# Antibody Fv designs against a DUF4439 domain-containing protein from Aeromicrobium

Target sequence (residues cited without a prefix): MTSTETLQDWLALEHEAVWLYPVIGARYGALAERARRSYDDHGTVRDGLLTRLHQLKVEPVPPALSYDVGRVRTKGRAVAAARQLERDIAAVCLTLVGDSTDELRTYATRGLRRAALAELAWDGRPDAFPGLP

Starting Fv (heavy chain H:, light chain L:, each numbered sequentially): VH: DVQLQESGPSLVKPSQTLSLTCSVTGDSISSDYWSWIRKFPGNRLEYMGYVFNEELPFYNPSLKSRISITRDTSKNQYYLDLNSVTTEDTATYYCANHQLTYWGQGTLVTVSA VL: DIVLTQSPATLSVTPGNSVSLSCRASQSIENDLHWYQQKSHESPRLLIKAASTRVSGIPSRFSGSGSGTDFTLSINSVETEDFGMYFCQQNYTVPWTFGGGTKLEIK

Modelled complex:
Amino acid sequence: MTSTETLQDWLALEHEAVWLYPVIGARYGALAERARRSYDDHGTVRDGLLTRLHQLKVEPVPPALSYDVGRVRTKGRAVAAARQLERDIAAVCLTLVGDSTDELRTYATRGLRRAALAELAWDGRPDAFPGLP
Amino acid sequence: DVQLQESGPSLVKPSQTLSLTCSVTGDSISSDYWSWIRKFPGNRLEYMGYVFNEELPFYNPSLKSRISITRDTSKNQYYLDLNSVTTEDTATYYCANHQLTYWGQGTLVTVSA
Amino acid sequence: DIVLTQSPATLSVTPGNSVSLSCRASQSIENDLHWYQQKSHESPRLLIKAASTRVSGIPSRFSGSGSGTDFTLSINSVETEDFGMYFCQQNYTVPWTFGGGTKLEIK
């Protein structure tokens, strides 16, 4: 069940996003609007993945019991954490594109595009975090 | 047009819980973070914390876990509870949106025996 | 916590003259510094966001400058309606903090 395992890996990252973005937006006022948009987008994706897994009769992976707040302790780390999470989601979506056909491949391709655009949204220039790419 | 209004008692006895309500009109509270701020005698302002959803509030560490901020989206209201108050908690309490651009009118709460 | 130190504590000015109010942060907060006015019996009113961006509806005699740790609110040609308290506030990181305020009063 490689495609189902990949859907679960994607859902796990979406759970992390739904935790991460509210924490970023609440802590760093300059990032609040961007974080709200990312939170809303990932909430929609998470809900779609839950629906798909239920249709497949698969128990969806739950959110982690806790996430490491050290990744968001500074504004610069928070931006880097957001970028890395979007990269990780893109990688999972790309794997799913490779492992699927038909409608699921189309769904994964849309997910890949969303994650790539989201990574760009978190790539500030000259960003608020001197010393980052 | 977003408007916020505080309501609650103006006098609270020491050791009791101070409970305030912020009523929001002109926007849904589910789409933003919502804050409480207080102003002490002598013009010192303190950011108390915010709520976004039930799982992700922030509370100023200075309040030593005495604070709780909750919300009720069906009433479009959010709430401040401050436990075990002392006379040092006498202040004007304000509710505000996350970016602190919209403020309520403030309500003076006096803590005295 | 990031401490914001405002000076002077009180500033007496004759209407028509110009003034500058200082806010200094205990560490760099980039440009995440905001200025509020509060008149007696009123709620704070946001004047300047992000160090230098005037909020819609605020008179052009108000301007902000600075970045990092040193910030200034300038009021050109003070008017009688400008008297009151002025606070700086940072939202660079939690807990968000306010300065102690500068009282602008008539000379």

All structures here are models, and every statement about binding is a prediction drawn from them rather than a measurement.

## 1. H:Y50W

H:Y50W is predicted to bind more tightly than the starting design. Both tyrosine and tryptophan at this CDR-H2 position rest against A26 on a target helix. The larger indole may cover the alanine more fully, although no new contact appears. The mutation is carried forward.

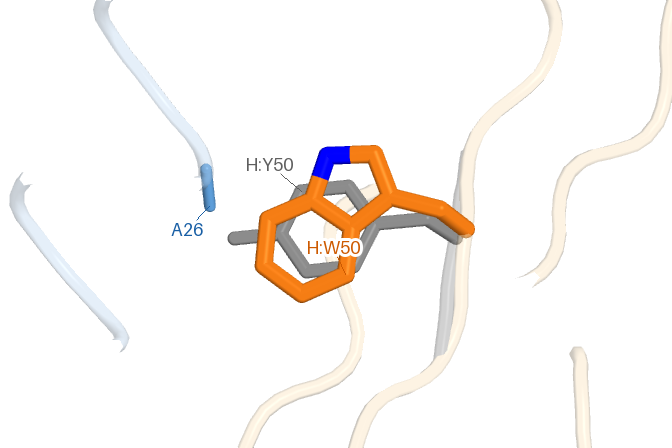
H:Y50W beside A26, with the old side chain in gray, the new one in orange and target residues in blue. These views use one predicted model apiece and draw its polar contacts as dashes; the discussion ignores those that don't recur across predictions.

## 2. H:Y33F/H:H98I/L:E30W/L:T93M

H:Y33F/H:H98I/L:E30W/L:T93M ranks far lower than the best design so far, and the complex cannot be modeled reliably. The mutations remove the hydroxyl of H:Y33, which hydrogen-bonds to the P22 backbone, and the charge of L:E30, which pairs with K75. They also replace residues touching A26 and Y28. Which change matters is unresolved.

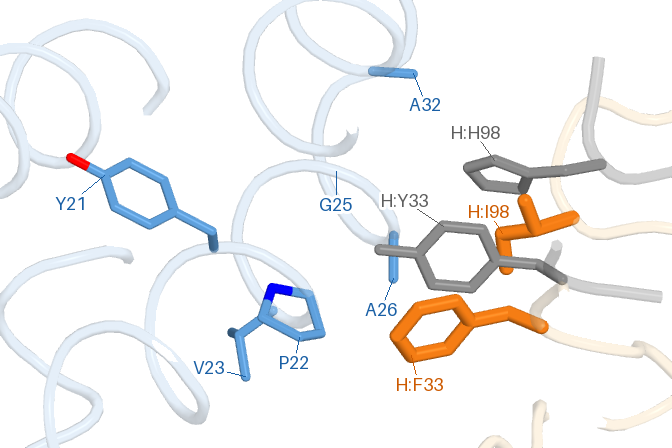
H:Y33F and H:H98I near P22, G25 and A26.

## 3. L:D32E

With L:D32E, predicted affinity decreases sharply. The glutamate in CDR-L1 keeps the aspartate's salt bridge to K75 and also reaches A30, hydrogen-bonding to its backbone. These contacts do not explain the loss, though the longer side chain may be strained here.

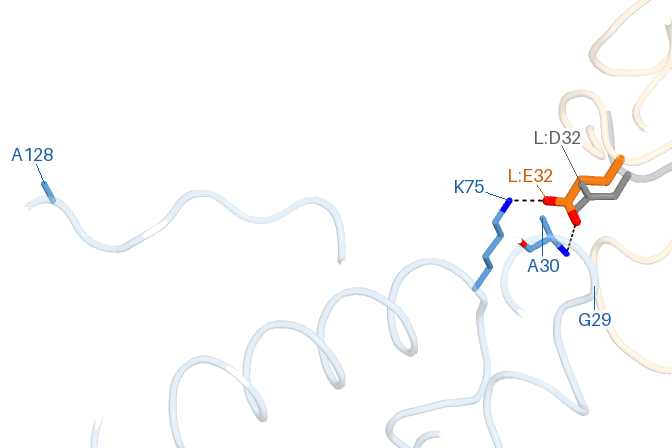
L:D32E with G29, A30 and K75.

## 4. H:L56I/L:N31R/L:N91H/L:Y92S

The calculation strongly disfavors H:L56I/L:N31R/L:N91H/L:Y92S. Isoleucine loses the hold of H:L56 on P22 and V23, while serine gives up the contact of L:Y92 with K75 and only grazes R27 and Y28. L:T93 also leaves Y28. L:H91 keeps the backbone hydrogen bond to G29 and adds contact with A30, and L:31 stays unengaged. Reduced packing plausibly contributes.

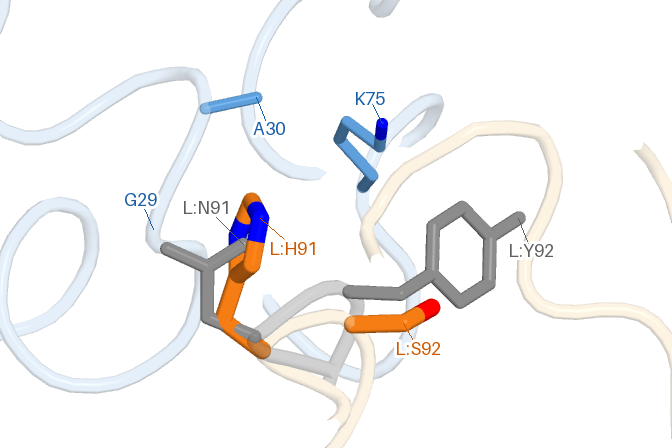
L:N91H and L:Y92S near G29, A30 and K75.

## 5. H:D32N/H:Y33F/L:W96Y

H:D32N/H:Y33F/L:W96Y is predicted to bind much more weakly. H:F33 still covers P22, G25 and A26 but cannot hydrogen-bond to P22. In CDR-L3, L:Y96 trades tryptophan's backbone bond to R27 and packing against G29 for bonds to the A26 and G29 backbones. H:N32 brushes R36. These exchanges do not clearly account for so large a drop.

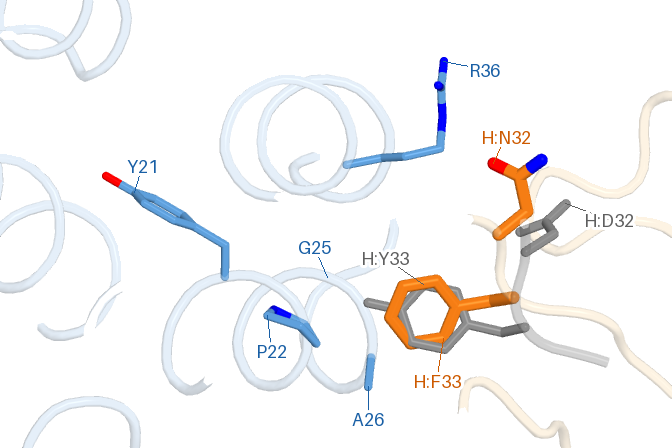
H:Y33F and H:D32N with P22, G25, A26 and R36.

## 6. H:Y33F/L:T93V/L:W96Y

H:Y33F/L:T93V/L:W96Y ranks lower than the best design so far. The binder shifts, taking H:F33 from P22 and A26 toward A32 and R36. L:V93 retains Y28, and L:Y96 bonds to the G29 backbone instead of R27. New contacts form, including H:W50 with G25, but H:L56 loses V23 and H:Q99 its bond to G29. The shifted fit appears less complementary.

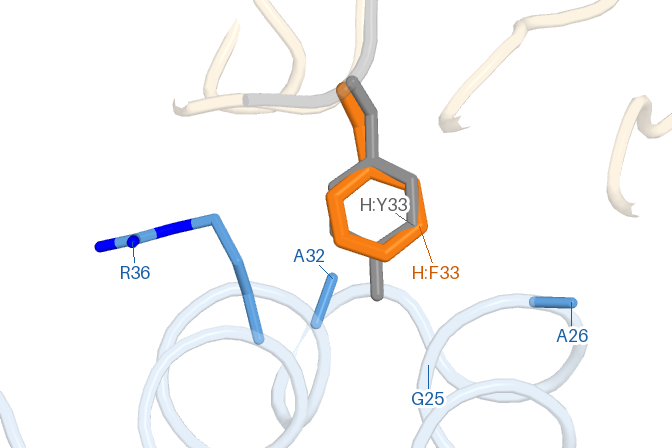
H:Y33F near G25, A32 and R36, with the old binder laid onto the new pose.

## 7. H:F52R/H:L56T/L:N31D/L:V94L

For H:F52R/H:L56T/L:N31D/L:V94L, predicted affinity falls steeply and no dependable binding mode emerges. H:F52 and H:L56 ordinarily cover P22, V23 and Y39, a largely nonpolar surface that probably suits arginine and threonine poorly. The enlarged L:94, previously against R27, or the new charge at L:31 could also contribute.

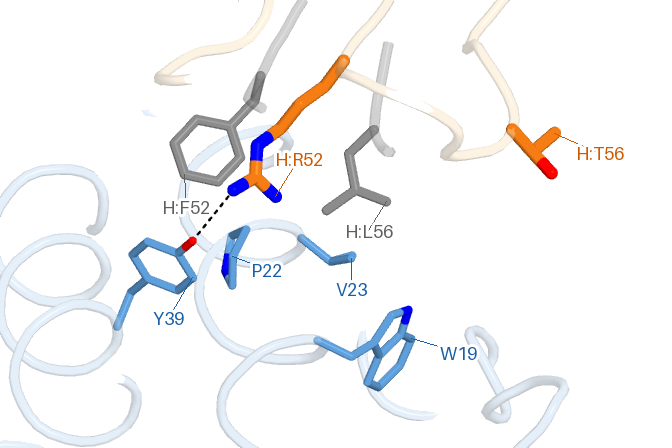
H:F52R and H:L56T with P22, V23 and Y39.

## 8. H:Y33F/H:W50V/L:T93V/L:W96Y

H:Y33F/H:W50V/L:T93V/L:W96Y is favored by the calculation and becomes the best design so far. H:F33 covers P22, G25 and A26, L:V93 meets Y28, and L:Y96 lies against G29. The hydrogen bonds from H:33 and L:96 disappear, but L:V94 gains a backbone-to-backbone bond with R27.

Only H:W50V separates this design from design 6, so valine is preferred to tryptophan in this background. Since it makes scant contact with A26, it may act by leaving its neighbors room to settle. Design 1 suggests that the best size here depends on the surrounding residues.

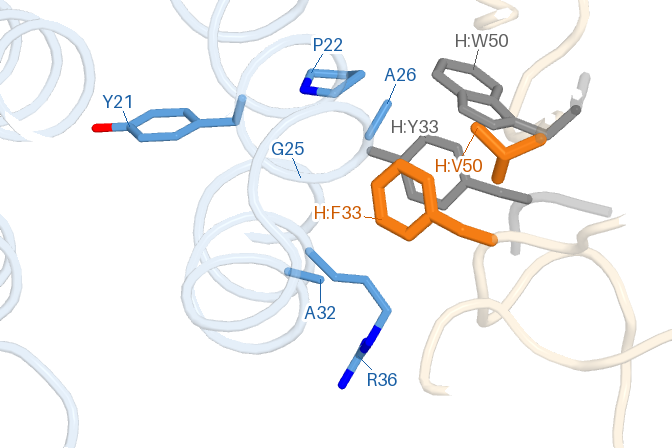
H:Y33F and H:W50V with P22, G25 and A26.

## 9. H:F33L/H:N53S/H:L56V/L:Y96I

H:F33L/H:N53S/H:L56V/L:Y96I is expected to hurt binding substantially. H:L33 leaves P22, G25 and A26, merely skimming A32 and R36, and L:I96 loses G29. H:V56 touches P22 instead of V23, and H:53 remains marginal. Although H:F52 and H:F58 gain contacts, branched side chains may cover the exposed glycines less well than flat rings.

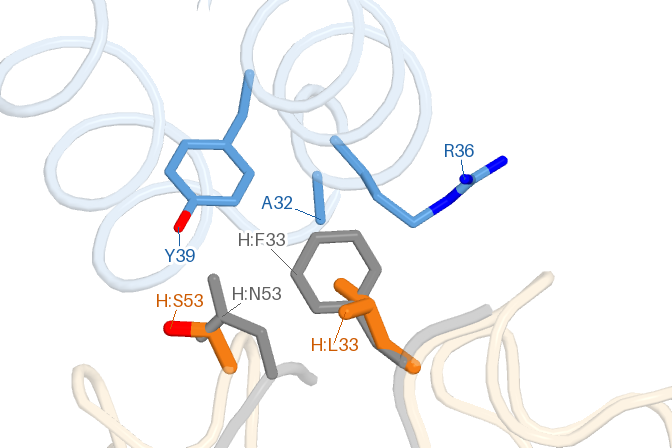
H:F33L and H:N53S near A32, R36 and Y39, with the old binder laid onto the new pose.

## 10. H:T101D

H:T101D leaves predicted affinity essentially unchanged. Neither residue at this CDR-H3 position engages the target persistently, which probably explains why the charge is tolerated. Threonine is retained.

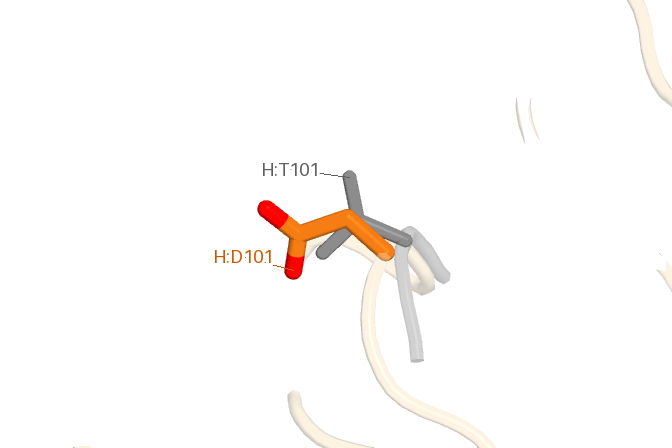
H:T101D, with no target residue close enough to be drawn.

## 11. H:D32Y/L:N31F/L:Y96E

H:D32Y/L:N31F/L:Y96E is disfavored by the calculation. H:Y32 leans on R36 more firmly than aspartate does, L:F31 finds no lasting partner, and L:E96 nearly loses G29. Contacts with G29 and A30 appear elsewhere, but they may not offset replacing a ring with a carboxylate beside a glycine.

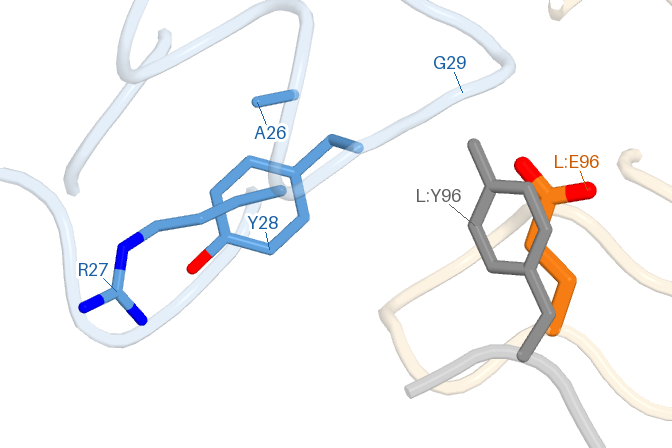
L:Y96E with A26, R27, Y28 and G29.

## 12. H:F33Y/L:E30D/L:V93D/L:P95S

H:F33Y/L:E30D/L:V93D/L:P95S ranks much lower, with no trustworthy placement on the target. It restores the H:33 hydroxyl, shortens an acid paired with K75 and puts a charge where valine meets Y28. L:P95 makes no lasting target contact, but replacing it could loosen CDR-L3.

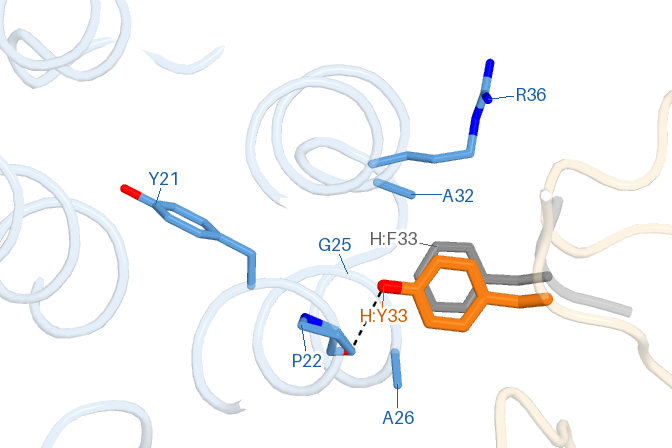
H:F33Y near P22, G25 and A26.

## 13. H:V50Y/L:E30D/L:V93D

Predicted affinity also decreases greatly with H:V50Y/L:E30D/L:V93D, and the binding geometry is again uncertain. Tyrosine returns bulk beside A26. The mutations shared with design 12 are natural suspects, since L:D30 may fall short of K75 and L:D93 may be costly to bury against Y28, but neither is tested alone.

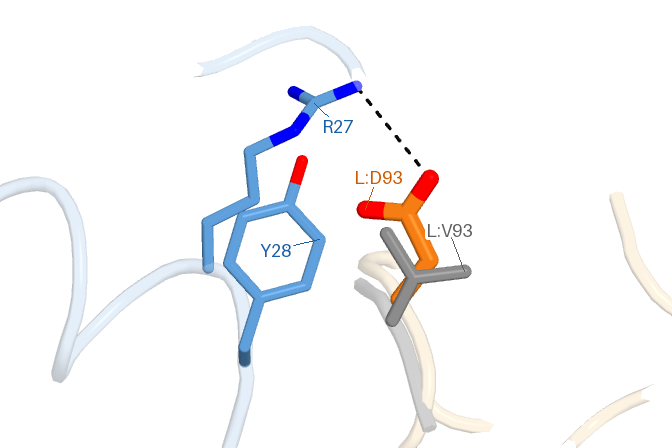
L:V93D beside R27 and Y28.

## 14. L:Y96K

L:Y96K alone is predicted to weaken binding severely. Tyrosine lies against G29, whereas lysine keeps no stable contact. Glycine leaves the backbone exposed, and a flat ring probably covers it better than a flexible, charged chain. This agrees with the lower rank of the designs carrying isoleucine or glutamate here.

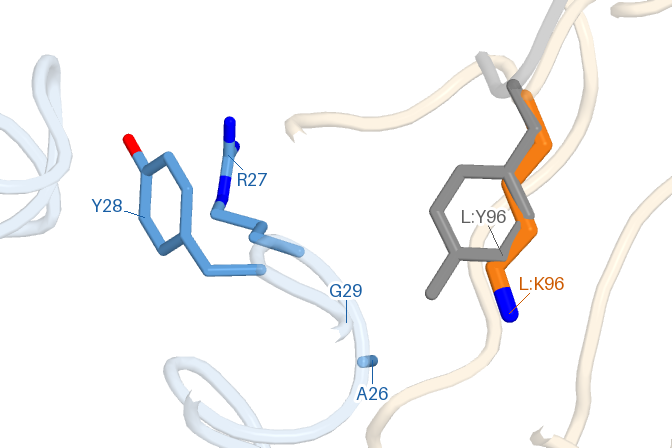
L:Y96K with A26, R27, Y28 and G29.

## 15. H:S31M

H:S31M ranks about level with the best design so far. This CDR-H1 position exchanges a backbone hydrogen bond with R36 for packing against Y39, apparently an even trade. Serine stays.

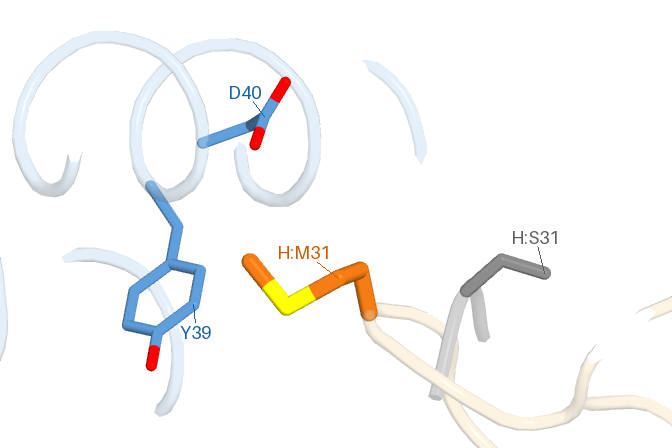
H:S31M near Y39 and D40.

## 16. H:D32N/H:P57R/L:Y96F

With H:D32N/H:P57R/L:Y96F, predicted affinity increases, and all three mutations are carried forward. H:N32 rests against R36, which aspartate only brushes. L:F96 keeps a ring on G29 while shedding a hydroxyl that has no hydrogen bond to the target. H:57 remains out of steady contact, so any effect there is probably indirect. No mutation can be credited individually, and H:D32N also occurs in the disfavored design 5.

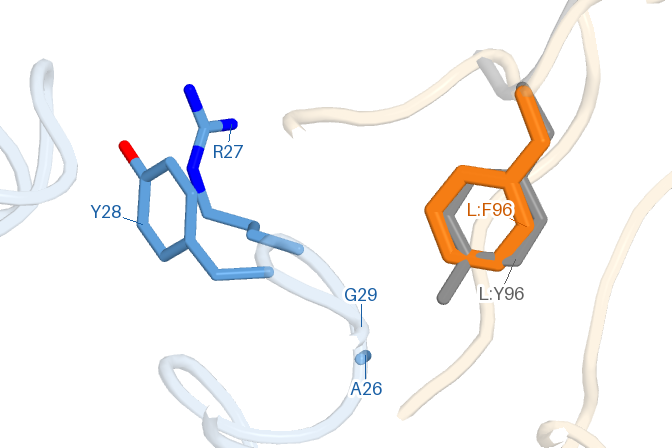
L:Y96F with A26, R27, Y28 and G29.

## 17. H:L56F/L:N91S/L:Y92K

H:L56F/L:N91S/L:Y92K is strongly disfavored by the calculation and yields no convincing complex. Phenylalanine may crowd P22 and V23, serine offers G29 less surface than asparagine, and lysine replaces the ring against K75 with a potentially repulsive charge. Their effects cannot be separated.

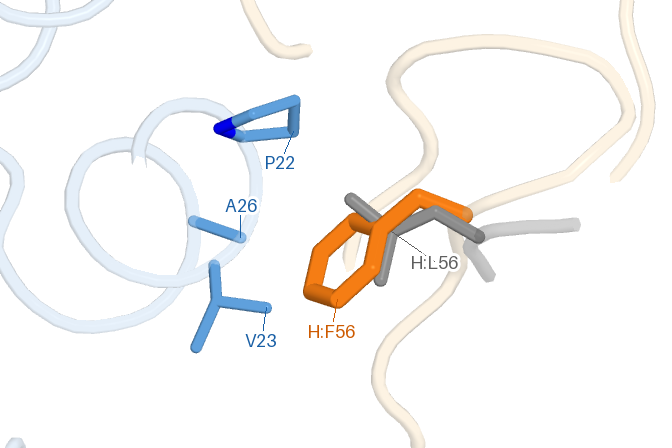
H:L56F near P22, V23 and A26.

## Final design and target preferences

Design 16 is the best overall and is predicted to bind far more tightly than the start, with a confidently modeled interface. Its net mutations are H:D32N/H:Y33F/H:Y50V/H:P57R/L:T93V/L:W96F.

Final Fv: VH: DVQLQESGPSLVKPSQTLSLTCSVTGDSISSNFWSWIRKFPGNRLEYMGVVFNEELRFYNPSLKSRISITRDTSKNQYYLDLNSVTTEDTATYYCANHQLTYWGQGTLVTVSA VL: DIVLTQSPATLSVTPGNSVSLSCRASQSIENDLHWYQQKSHESPRLLIKAASTRVSGIPSRFSGSGSGTDFTLSINSVETEDFGMYFCQQNYVVPFTFGGGTKLEIK

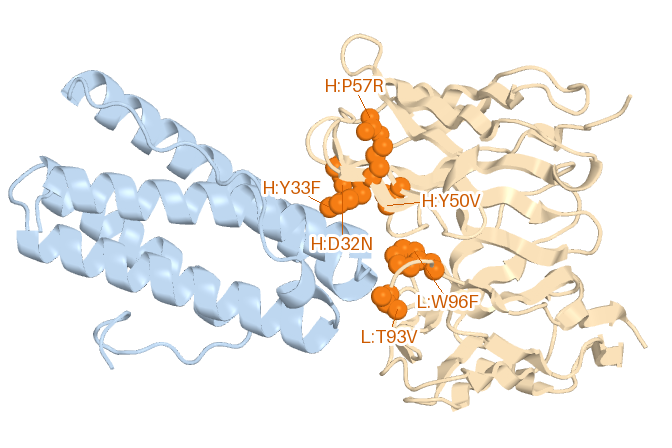
The final complex, with the target in pale blue, the binder in pale orange and side chains that differ from the start as orange spheres.

The predictions favor largely nonpolar coverage of the target from P22 to G29. Aromatic rings suit H:33, over P22, G25 and A26, and L:96, over G29, with a small H:V50 preferred in the phenylalanine-containing background of design 8. H:F52 and H:L56 cover P22, V23 and Y39, while L:V93 and L:V94 meet Y28 and R27. Hydrogen bonds to the target backbone come from H:H98 and the main chain of L:N91 and L:V94. At the edges, H:N32 contacts R36, and K75 is held by the acids L:E30 and L:D32 and the ring of L:Y92.

The clearest changes to avoid are lysine at L:96 and lengthening L:D32 to glutamate. Combined mutations also argue, less directly, against charges at H:52, L:92 and L:93, shortening L:E30 and replacing H:L56. The substitutions tried at H:31 and H:101 make little predicted difference.